# Mutating a nanobody against the toxin RelE3

The target is the toxin RelE3 from an unclassified Methanothrix.

Target sequence: MVFTLELSRTAQKALNKLPANAVKRIWAHLEEIKNDPYRPRPLADIVPVEGSDITYRLRIGRLRVEYEVHENNDSIKISKIFRKKRSSDYR

Starting nanobody, numbered sequentially rather than by an antibody scheme: QVQLQESGGGLVQAGGSLRLSCAASGTDFIIYFAGWYRQAPGKERELVASIFSNGDTDYADSVKGRFTISRDNAKNTVYLQMNSLKPEDTAVYYCAVLAFRPGRWTRVDTYWGQGTQVTVSS

Co-folded model of the target and the binder:
Amino acid sequence: MVFTLELSRTAQKALNKLPANAVKRIWAHLEEIKNDPYRPRPLADIVPVEGSDITYRLRIGRLRVEYEVHENNDSIKISKIFRKKRSSDYR
Amino acid sequence: QVQLQESGGGLVQAGGSLRLSCAASGTDFIIYFAGWYRQAPGKERELVASIFSNGDTDYADSVKGRFTISRDNAKNTVYLQMNSLKPEDTAVYYCAVLAFRPGRWTRVDTYWGQGTQVTVSS
Repeated sequence: MVFTLELSRTAQKALNKLPANAVKRIWAHLEEIKNDPYRPRPLADIVPVEGSDITYRLRIGRLRVEYEVHENNDSIKISKIFRKKRSSDYR
Repeated sequence: QVQLQESGGGLVQAGGSLRLSCAASGTDFIIYFAGWYRQAPGKERELVASIFSNGDTDYADSVKGRFTISRDNAKNTVYLQMNSLKPEDTAVYYCAVLAFRPGRWTRVDTYWGQGTQVTVSS
């Protein structure tokens, strides 16, 4: 049984702003996390997010996808999609 | 809940043209991403052309300049115009869409058509 994928309104808006090649990369990795949302891969790291037992961050280059794994419903809820800003962007 | 129907395949001589159509039906969905894949006997399925909701397109190197993907949002239909066809283009062509279905959370699913045969004779 694979997990179902769901997007928050915030995540959907973020996805709509990304260029096509970024969306294609995200889509390929979405298919992977549907089958195993926990296992990191050489080209796409997965780290737990502090403060939550069920929240993870998928890291694809500068792209970040935050999601919750709800095992009782077999669902992955994607809450945020964003690009990591350079340190110079935090001035 | 989203059904795809491909059409437009068939037999054509090398150098000819075909236009494939993929009509999506169902309720309360938006096609975010659509692609045409092909699979020849004994080969793996490969992505041939893709089109995103913003209109951006991408093509496999083997079809660039010959194939054009397009969409008609009013009809929820995706097209593949195939020109200058070669015998190596012979394959079953599949339409695939990444569809968003609204709700409290937007459900994201990939749907596949049944495929349409394209045969290019020399």

Every structure and binding effect described here is a computational prediction, not a measurement.

## 1. Y32T, D58N, L98K

In the starting nanobody, our first template, Y32 hydrogen-bonds to the backbone of target L15 and rests against L15 and V23. D58 forms a salt bridge with target K24, and L98 lies against target W27. The prediction for RelE3 binding: unfavorable. No reliable pose emerges. Losing the charge pair or the nonpolar packing could be responsible.

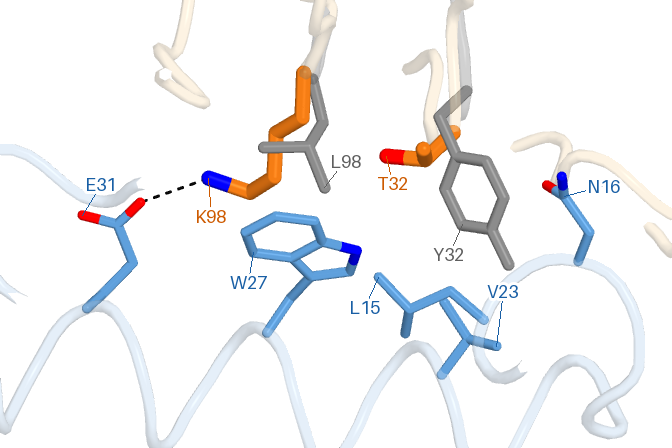
Y32T and L98K near target L15, V23 and W27, with old side chains gray, new ones orange and target residues blue. Throughout, dashed lines are the polar contacts of just the one model drawn; the text goes by what most predictions agree on, which may be fewer bonds.

## 2. Y32Q, D56G, W105F

Besides Y32, this changes D56, which touches target A20, and W105, which covers target E6, L7, S8 and K77. The mutations appear to impair predicted binding. The mutant cannot be placed confidently, so reduced coverage by the smaller ring at 105 is only one possible cause.

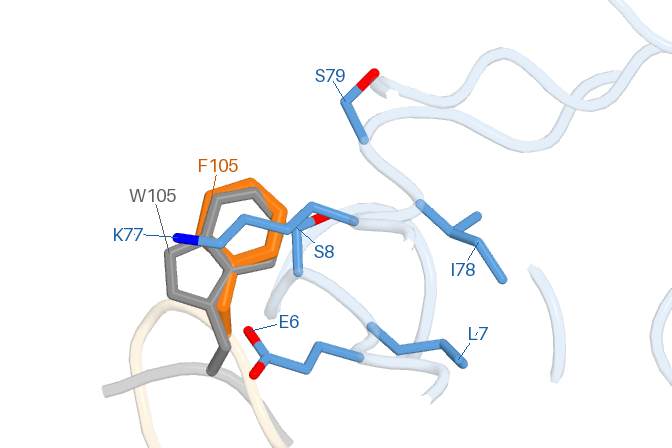
W105F beside target E6 to S8 and K77 to S79.

## 3. R101Q, W105F, T106V

R101 has no steady contact, W105 spans target strands, and T106 pairs backbones with target L7 while hydrogen-bonding to Q12. Predicted binding deteriorates. The pose is uncertain here too. Valine lacks threonine's hydroxyl, but W105F, shared with the previous mutant, is also a suspect.

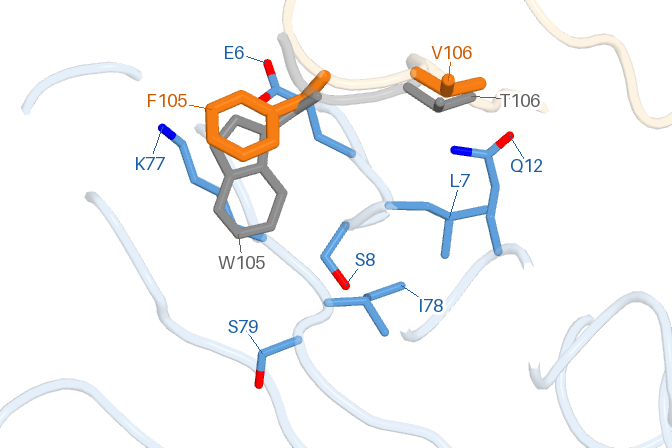
T106V and W105F with target L7, Q12 and K77.

## 4. L98I, F100E

L98 contacts target W27, and F100 sits among target L7, Q12 and L15. The computed effect on binding: unfavorable. There is no dependable pose to inspect, though a carboxylate beside the target's leucines would plausibly shed water without finding a countercharge.

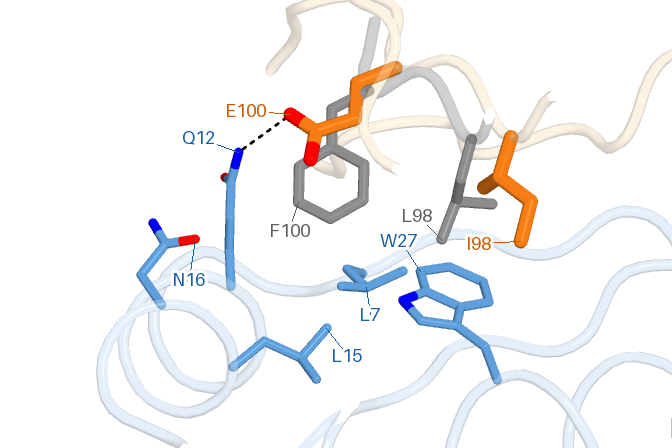
F100E and L98I with target L7, Q12, L15 and W27.

## 5. Y32N, F52A, S53R

Y32 lies on target L15 and V23, F52 lies on target A20, V23 and K24, and S53 has no steady partner. These mutations appear to improve predicted binding greatly, and the mutant becomes the template.

N32 keeps the hydrogen bond to the target's L15 backbone and adds one to N16. A52 fits against target P19 and A20, and R53 reaches target N16. Nearby, binder F33 gains packing on target A20 and V23, and binder N54 bonds to the target's K17 backbone, although binder T106 loses its bond to target Q12. Removing two bulky rings may let CDR1 and CDR2 settle closer to the target's helices, but no single mutation can take the credit.

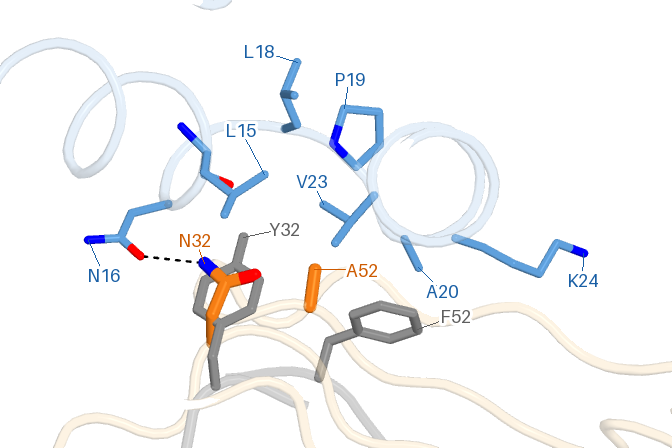
Y32N and F52A with target L15, N16, P19, A20 and V23.

## 6. D56W, A96D, F100L

In the new template, D56 touches target P19 and hydrogen-bonds to the A20 backbone. A96 meets target W27, and F100 meets target L7 and Q12. Predicted binding deteriorates sharply. W56 loses the backbone bond, D96 has no steady contact, and L100 retains only target Q12. Likely costs are the lost bond and a charge placed where alanine met an aromatic ring.

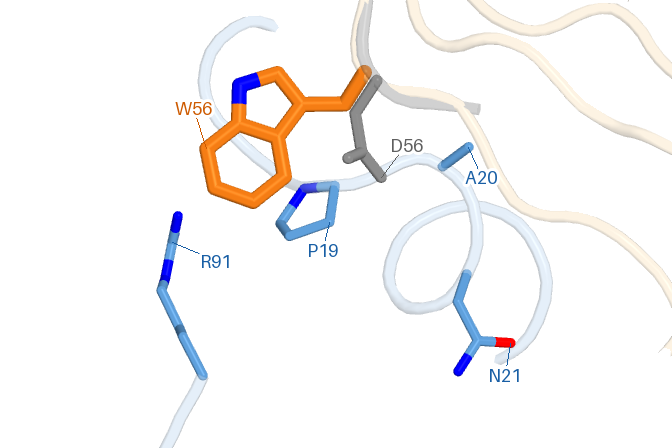
D56W beside target P19, A20 and N21.

## 7. F100W, G103P

F100 rests on target L7 and Q12, and the G103 backbone hydrogen-bonds to that same Q12. The predicted effect: unfavorable. W100 actually adds contact with target L15 and a bond to Q12. P103 touches target R9 instead of Q12, and binder R104 loses its backbone bond to R9. Proline, rigid and without an amide hydrogen, may reshape the turn.

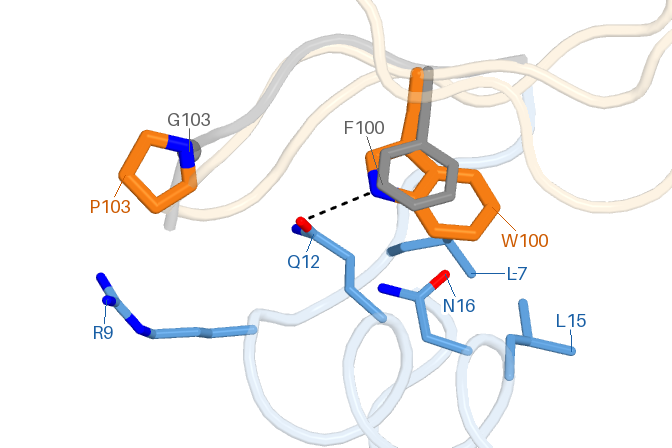
F100W and G103P with target L7, R9, Q12 and L15.

## 8. N32L, F33G, T110R

N32 hydrogen-bonds to target L15 and N16, F33 covers target A20, V23, K24 and W27, and T110 hydrogen-bonds to target W27 and E31. The set appears to impair predicted binding severely. No trustworthy pose results. Leucine cannot make side-chain hydrogen bonds and glycine removes a whole packing surface, so either could contribute.

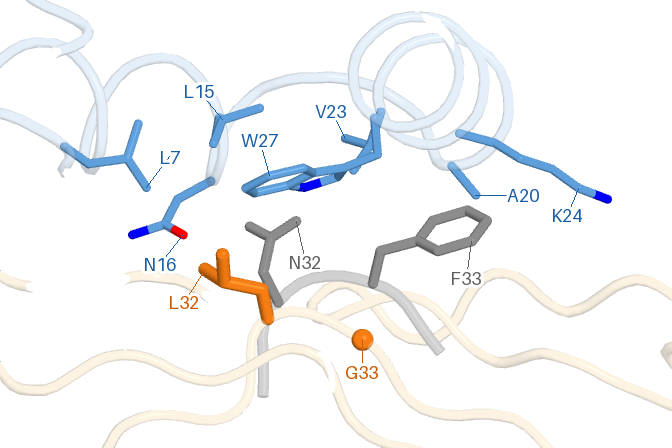
N32L and F33G with target L15, N16, V23 and W27.

## 9. S50R, D56T, R107T

S50 grazes target A20, D56 engages target P19 and the A20 backbone, and R107 leans on target T4. Computed binding deteriorates greatly. The complex is too uncertain to read. Arginine may be too large for position 50, and threonine may not reproduce the aspartate's bond.

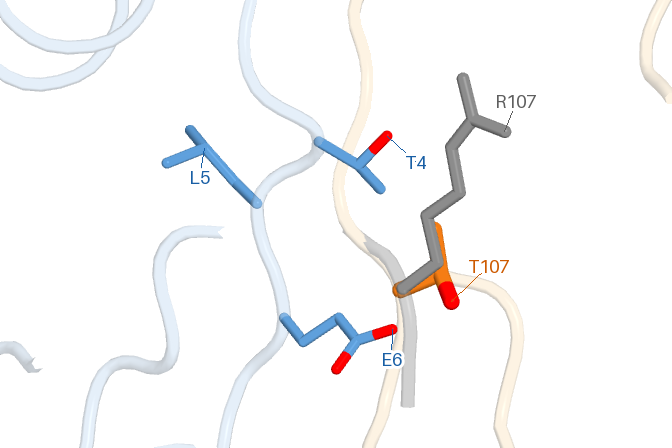
R107T beside target T4, L5 and E6.

## 10. F33N, N54Y, T106L

F33 covers the target helix from A20 to W27, N54 bonds to the target's K17 backbone, and T106 contacts target L7 and Q12. The prediction: unfavorable. N33 keeps only target V23 and W27, and Y54 trades its hydrogen bond for packing on target N16. Binder N32 also leaves target L15. Since L106 preserves its contacts, the cost probably lies in CDR1 and CDR2.

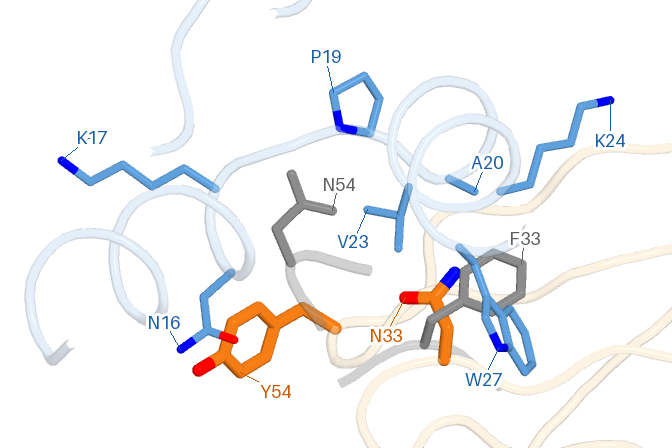
F33N and N54Y with target N16, K17, V23 and W27.

## 11. R53T, D58R

R53 lies against target N16, and D58 pairs with target K24. The mutations appear to impair predicted binding. T53 hardly reaches target N16, R58 contacts target N21, and binder N32 loses target L15. Reversing the charge opposite a lysine is a plausible cause.

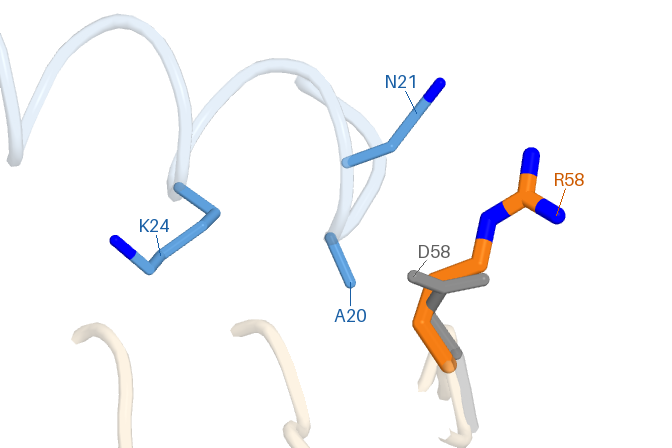
D58R with target A20, N21 and K24.

## 12. F33Y, R107T

F33 sits on target A20, V23, K24 and W27, and R107 on target T4. Predicted binding remains comparable, so the template stays. Y33 covers the same patch, suggesting room for the hydroxyl, while T107 only skims the target strand. Elsewhere, changes may cancel: binder D109 gains a salt bridge to target K34 as binder N32 loses target L15.

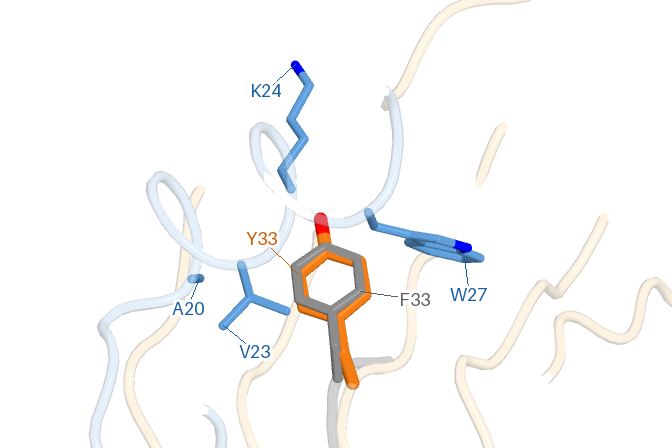
F33Y against target A20, V23, K24 and W27.

## 13. N32Y, D56V, W105H

N32 bonds to target L15 and N16, D56 bonds to target A20, and W105 stretches over target E6 to S8 and K77 to S79. The computed effect: strongly unfavorable. H105 retains only target E6, and V56 touches target A20 without a hydrogen bond. Y32 makes ample contact itself, but binder A52, R53 and N54 all lose interactions. The tyrosine may push CDR2 away while histidine leaves the strands uncovered.

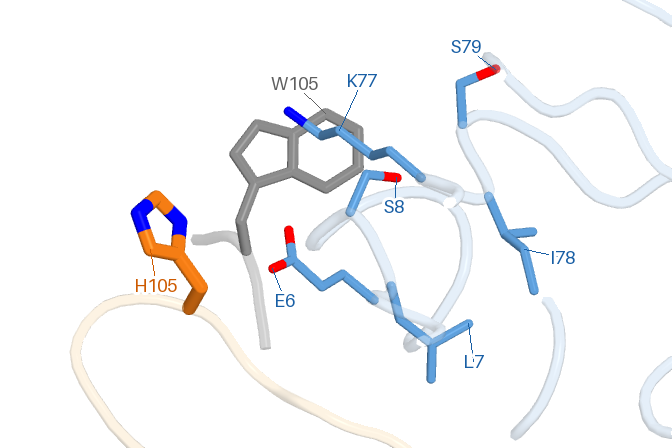
W105H with target E6 to S8 and K77 to S79.

## 14. A52D, W105T, T106W

A52 nestles against target P19 and A20, W105 spans the target strands, and T106 contacts target L7 and Q12. These mutations appear to impair predicted binding greatly. No convincing pose is found. Possible reasons include a charge at a snug nonpolar site, the missing indole at 105 and crowding at 106.

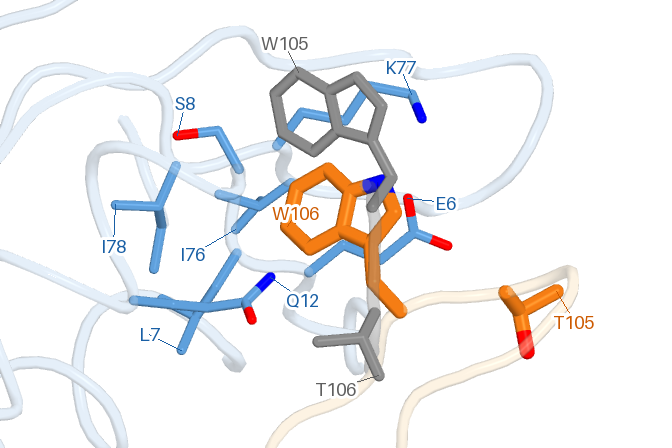
W105T and T106W laid onto the template's pose, with target L7, Q12 and K77.

## 15. F33M, F100I

F33 covers target A20, V23, K24 and W27, while F100 contacts target L7 and Q12. Modelled binding remains comparable, and neither mutation is kept. M33 reaches the same residues, so a flexible nonpolar chain seems able to replace the ring. I100 only brushes its neighbors, which suggests that close packing there is not essential.

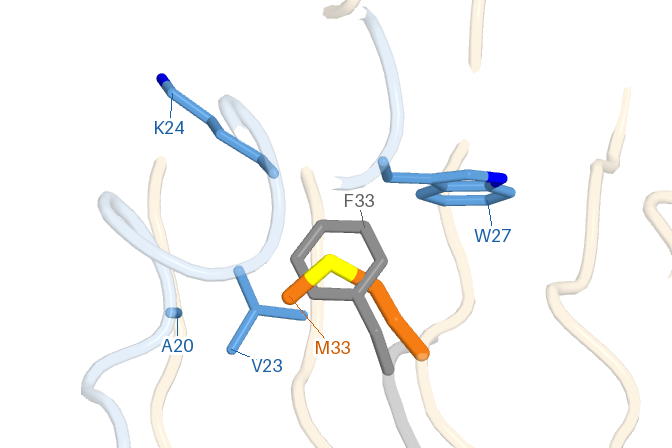
F33M against target A20, V23, K24 and W27.

## 16. S50A, R53L, T110P

S50 grazes target A20, R53 contacts target N16, and T110 hydrogen-bonds to target W27 and E31. The predicted effect: unfavorable. A50 and L53 keep the old contacts. P110 touches both target residues without bonding to them, and binder W105 slips off target S79. Proline may distort the base of CDR3, though the contacts do not settle the cause.

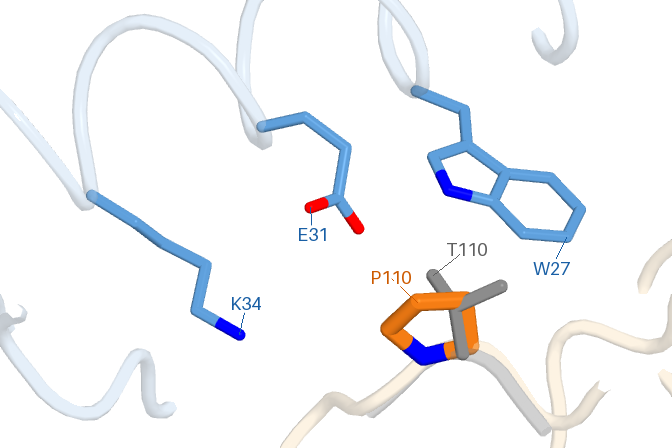
T110P with target W27, E31 and K34.

## 17. T57D, F100L

T57 is only just in reach of target A20, and F100 lies on target L7 and Q12. The pair appears to have no real effect on predicted binding, so the template is unchanged. D57 stays peripheral, and L100 keeps only target Q12. This tolerance suggests that mutant 6 suffered mainly from D56W, A96D or both.

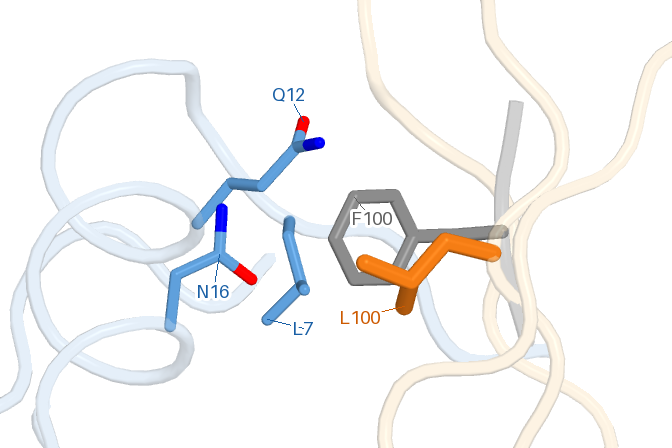
F100L with target L7, Q12 and N16.

## 18. R104P, T110R

R104 pairs backbones with target R9. T110 rests on target W27 and hydrogen-bonds to it and to E31. Predicted binding improves, and both mutations join the template.

P104 keeps the backbone bond and may stiffen the loop in a useful shape. R110 lies on target W27 without the hydrogen bonds, and binder D109 comes close to the like-charged target E31, so the contacts alone do not explain the gain. The threonine's bonds look dispensable, which makes their loss a weak explanation for mutants 8 and 16.

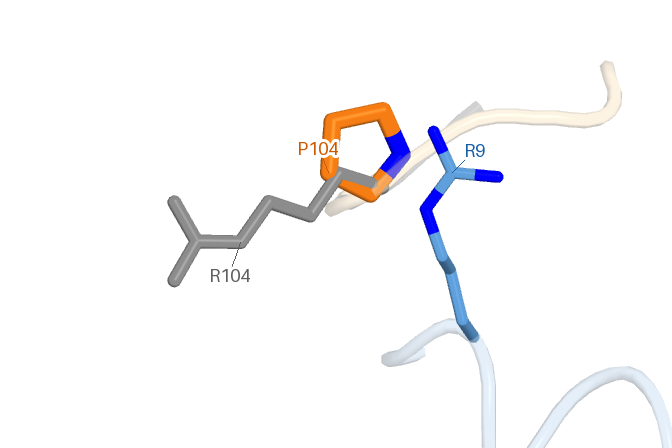
R104P beside target R9.

## 19. F33E, R53I, R107L

In this template, F33 contacts target A20, V23 and K24, R53 contacts target N16, and R107 skims target T4 to E6. The prediction: favorable, and all three mutations are kept.

E33 lies along target V23 and K24, where its charge may complement the lysine. I53 and L107 keep their predecessors' contacts. Binder S50 gains a hydrogen bond to target K24, and binder N54 and W105 gain bonds to the backbones of target L18 and L7, respectively. Among the losses is the backbone bond between binder P104 and target R9. Shedding positive charge may suit this lysine-rich surface, but the mutations' contributions cannot be separated.

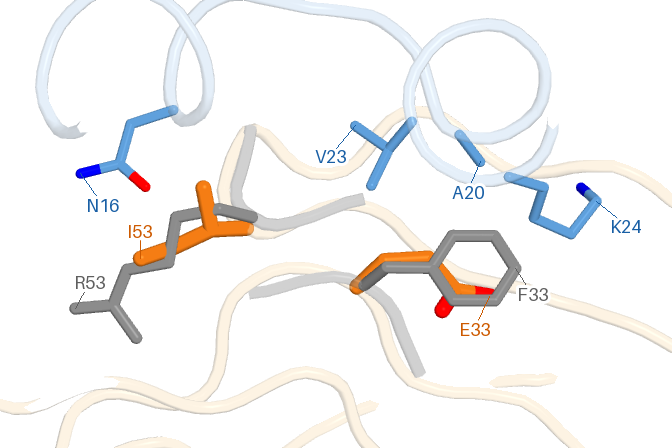
F33E and R53I with target N16, A20, V23 and K24.

## What RelE3 wants from a binder

Mutant 19 is the best design, with far better predicted binding than the start. It carries Y32N, F33E, F52A, S53I, R104P, R107L and T110R.

Final sequence: QVQLQESGGGLVQAGGSLRLSCAASGTDFIINEAGWYRQAPGKERELVASIAINGDTDYADSVKGRFTISRDNAKNTVYLQMNSLKPEDTAVYYCAVLAFRPGPWTLVDRYWGQGTQVTVSS

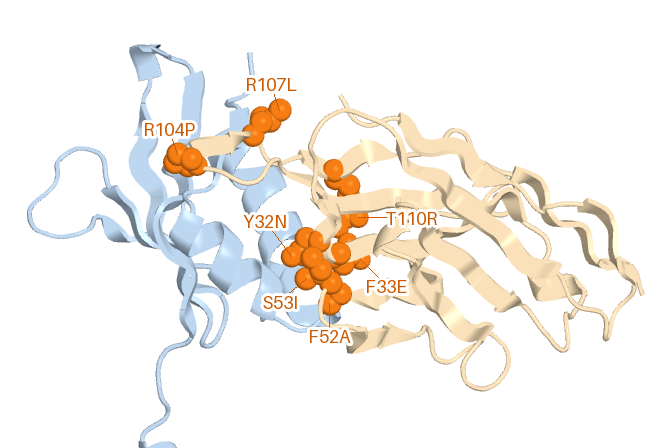
The final complex, with the target pale blue, the binder pale orange and side chains that differ from the start as orange spheres.

The predictions favor a CDR3 that runs along the target's strand, with binder W105, T106 and V108 pairing backbones with target L7 and L5. Tryptophan at 105 also reaches target K77 to S79, and every mutant replacing it fares worse, though none changes it alone. Binder L98, V108 and R110 pack around target W27. Position 100 accepts phenylalanine, leucine or isoleucine, and the favored turn has glycine at 103 and proline at 104.

Against the target's helices, the predictions favor compact side chains: alanine at binder position 52, with N32, N54 and D56 hydrogen-bonding to exposed target backbone from L15 to A20. Target K24 is best served by acidic or polar neighbors, here binder D58, E33 and S50. Position 33 seems to need reach more than aromaticity, since phenylalanine, tyrosine, methionine and glutamate are all accommodated.

The predictions argue against bulky rings at binder positions 32 and 52, short side chains at 33, replacing D56 or D58, acids at 52, 96 or 100, and proline at 103 or 110. Each of these warnings is an inference from mutations made in combination.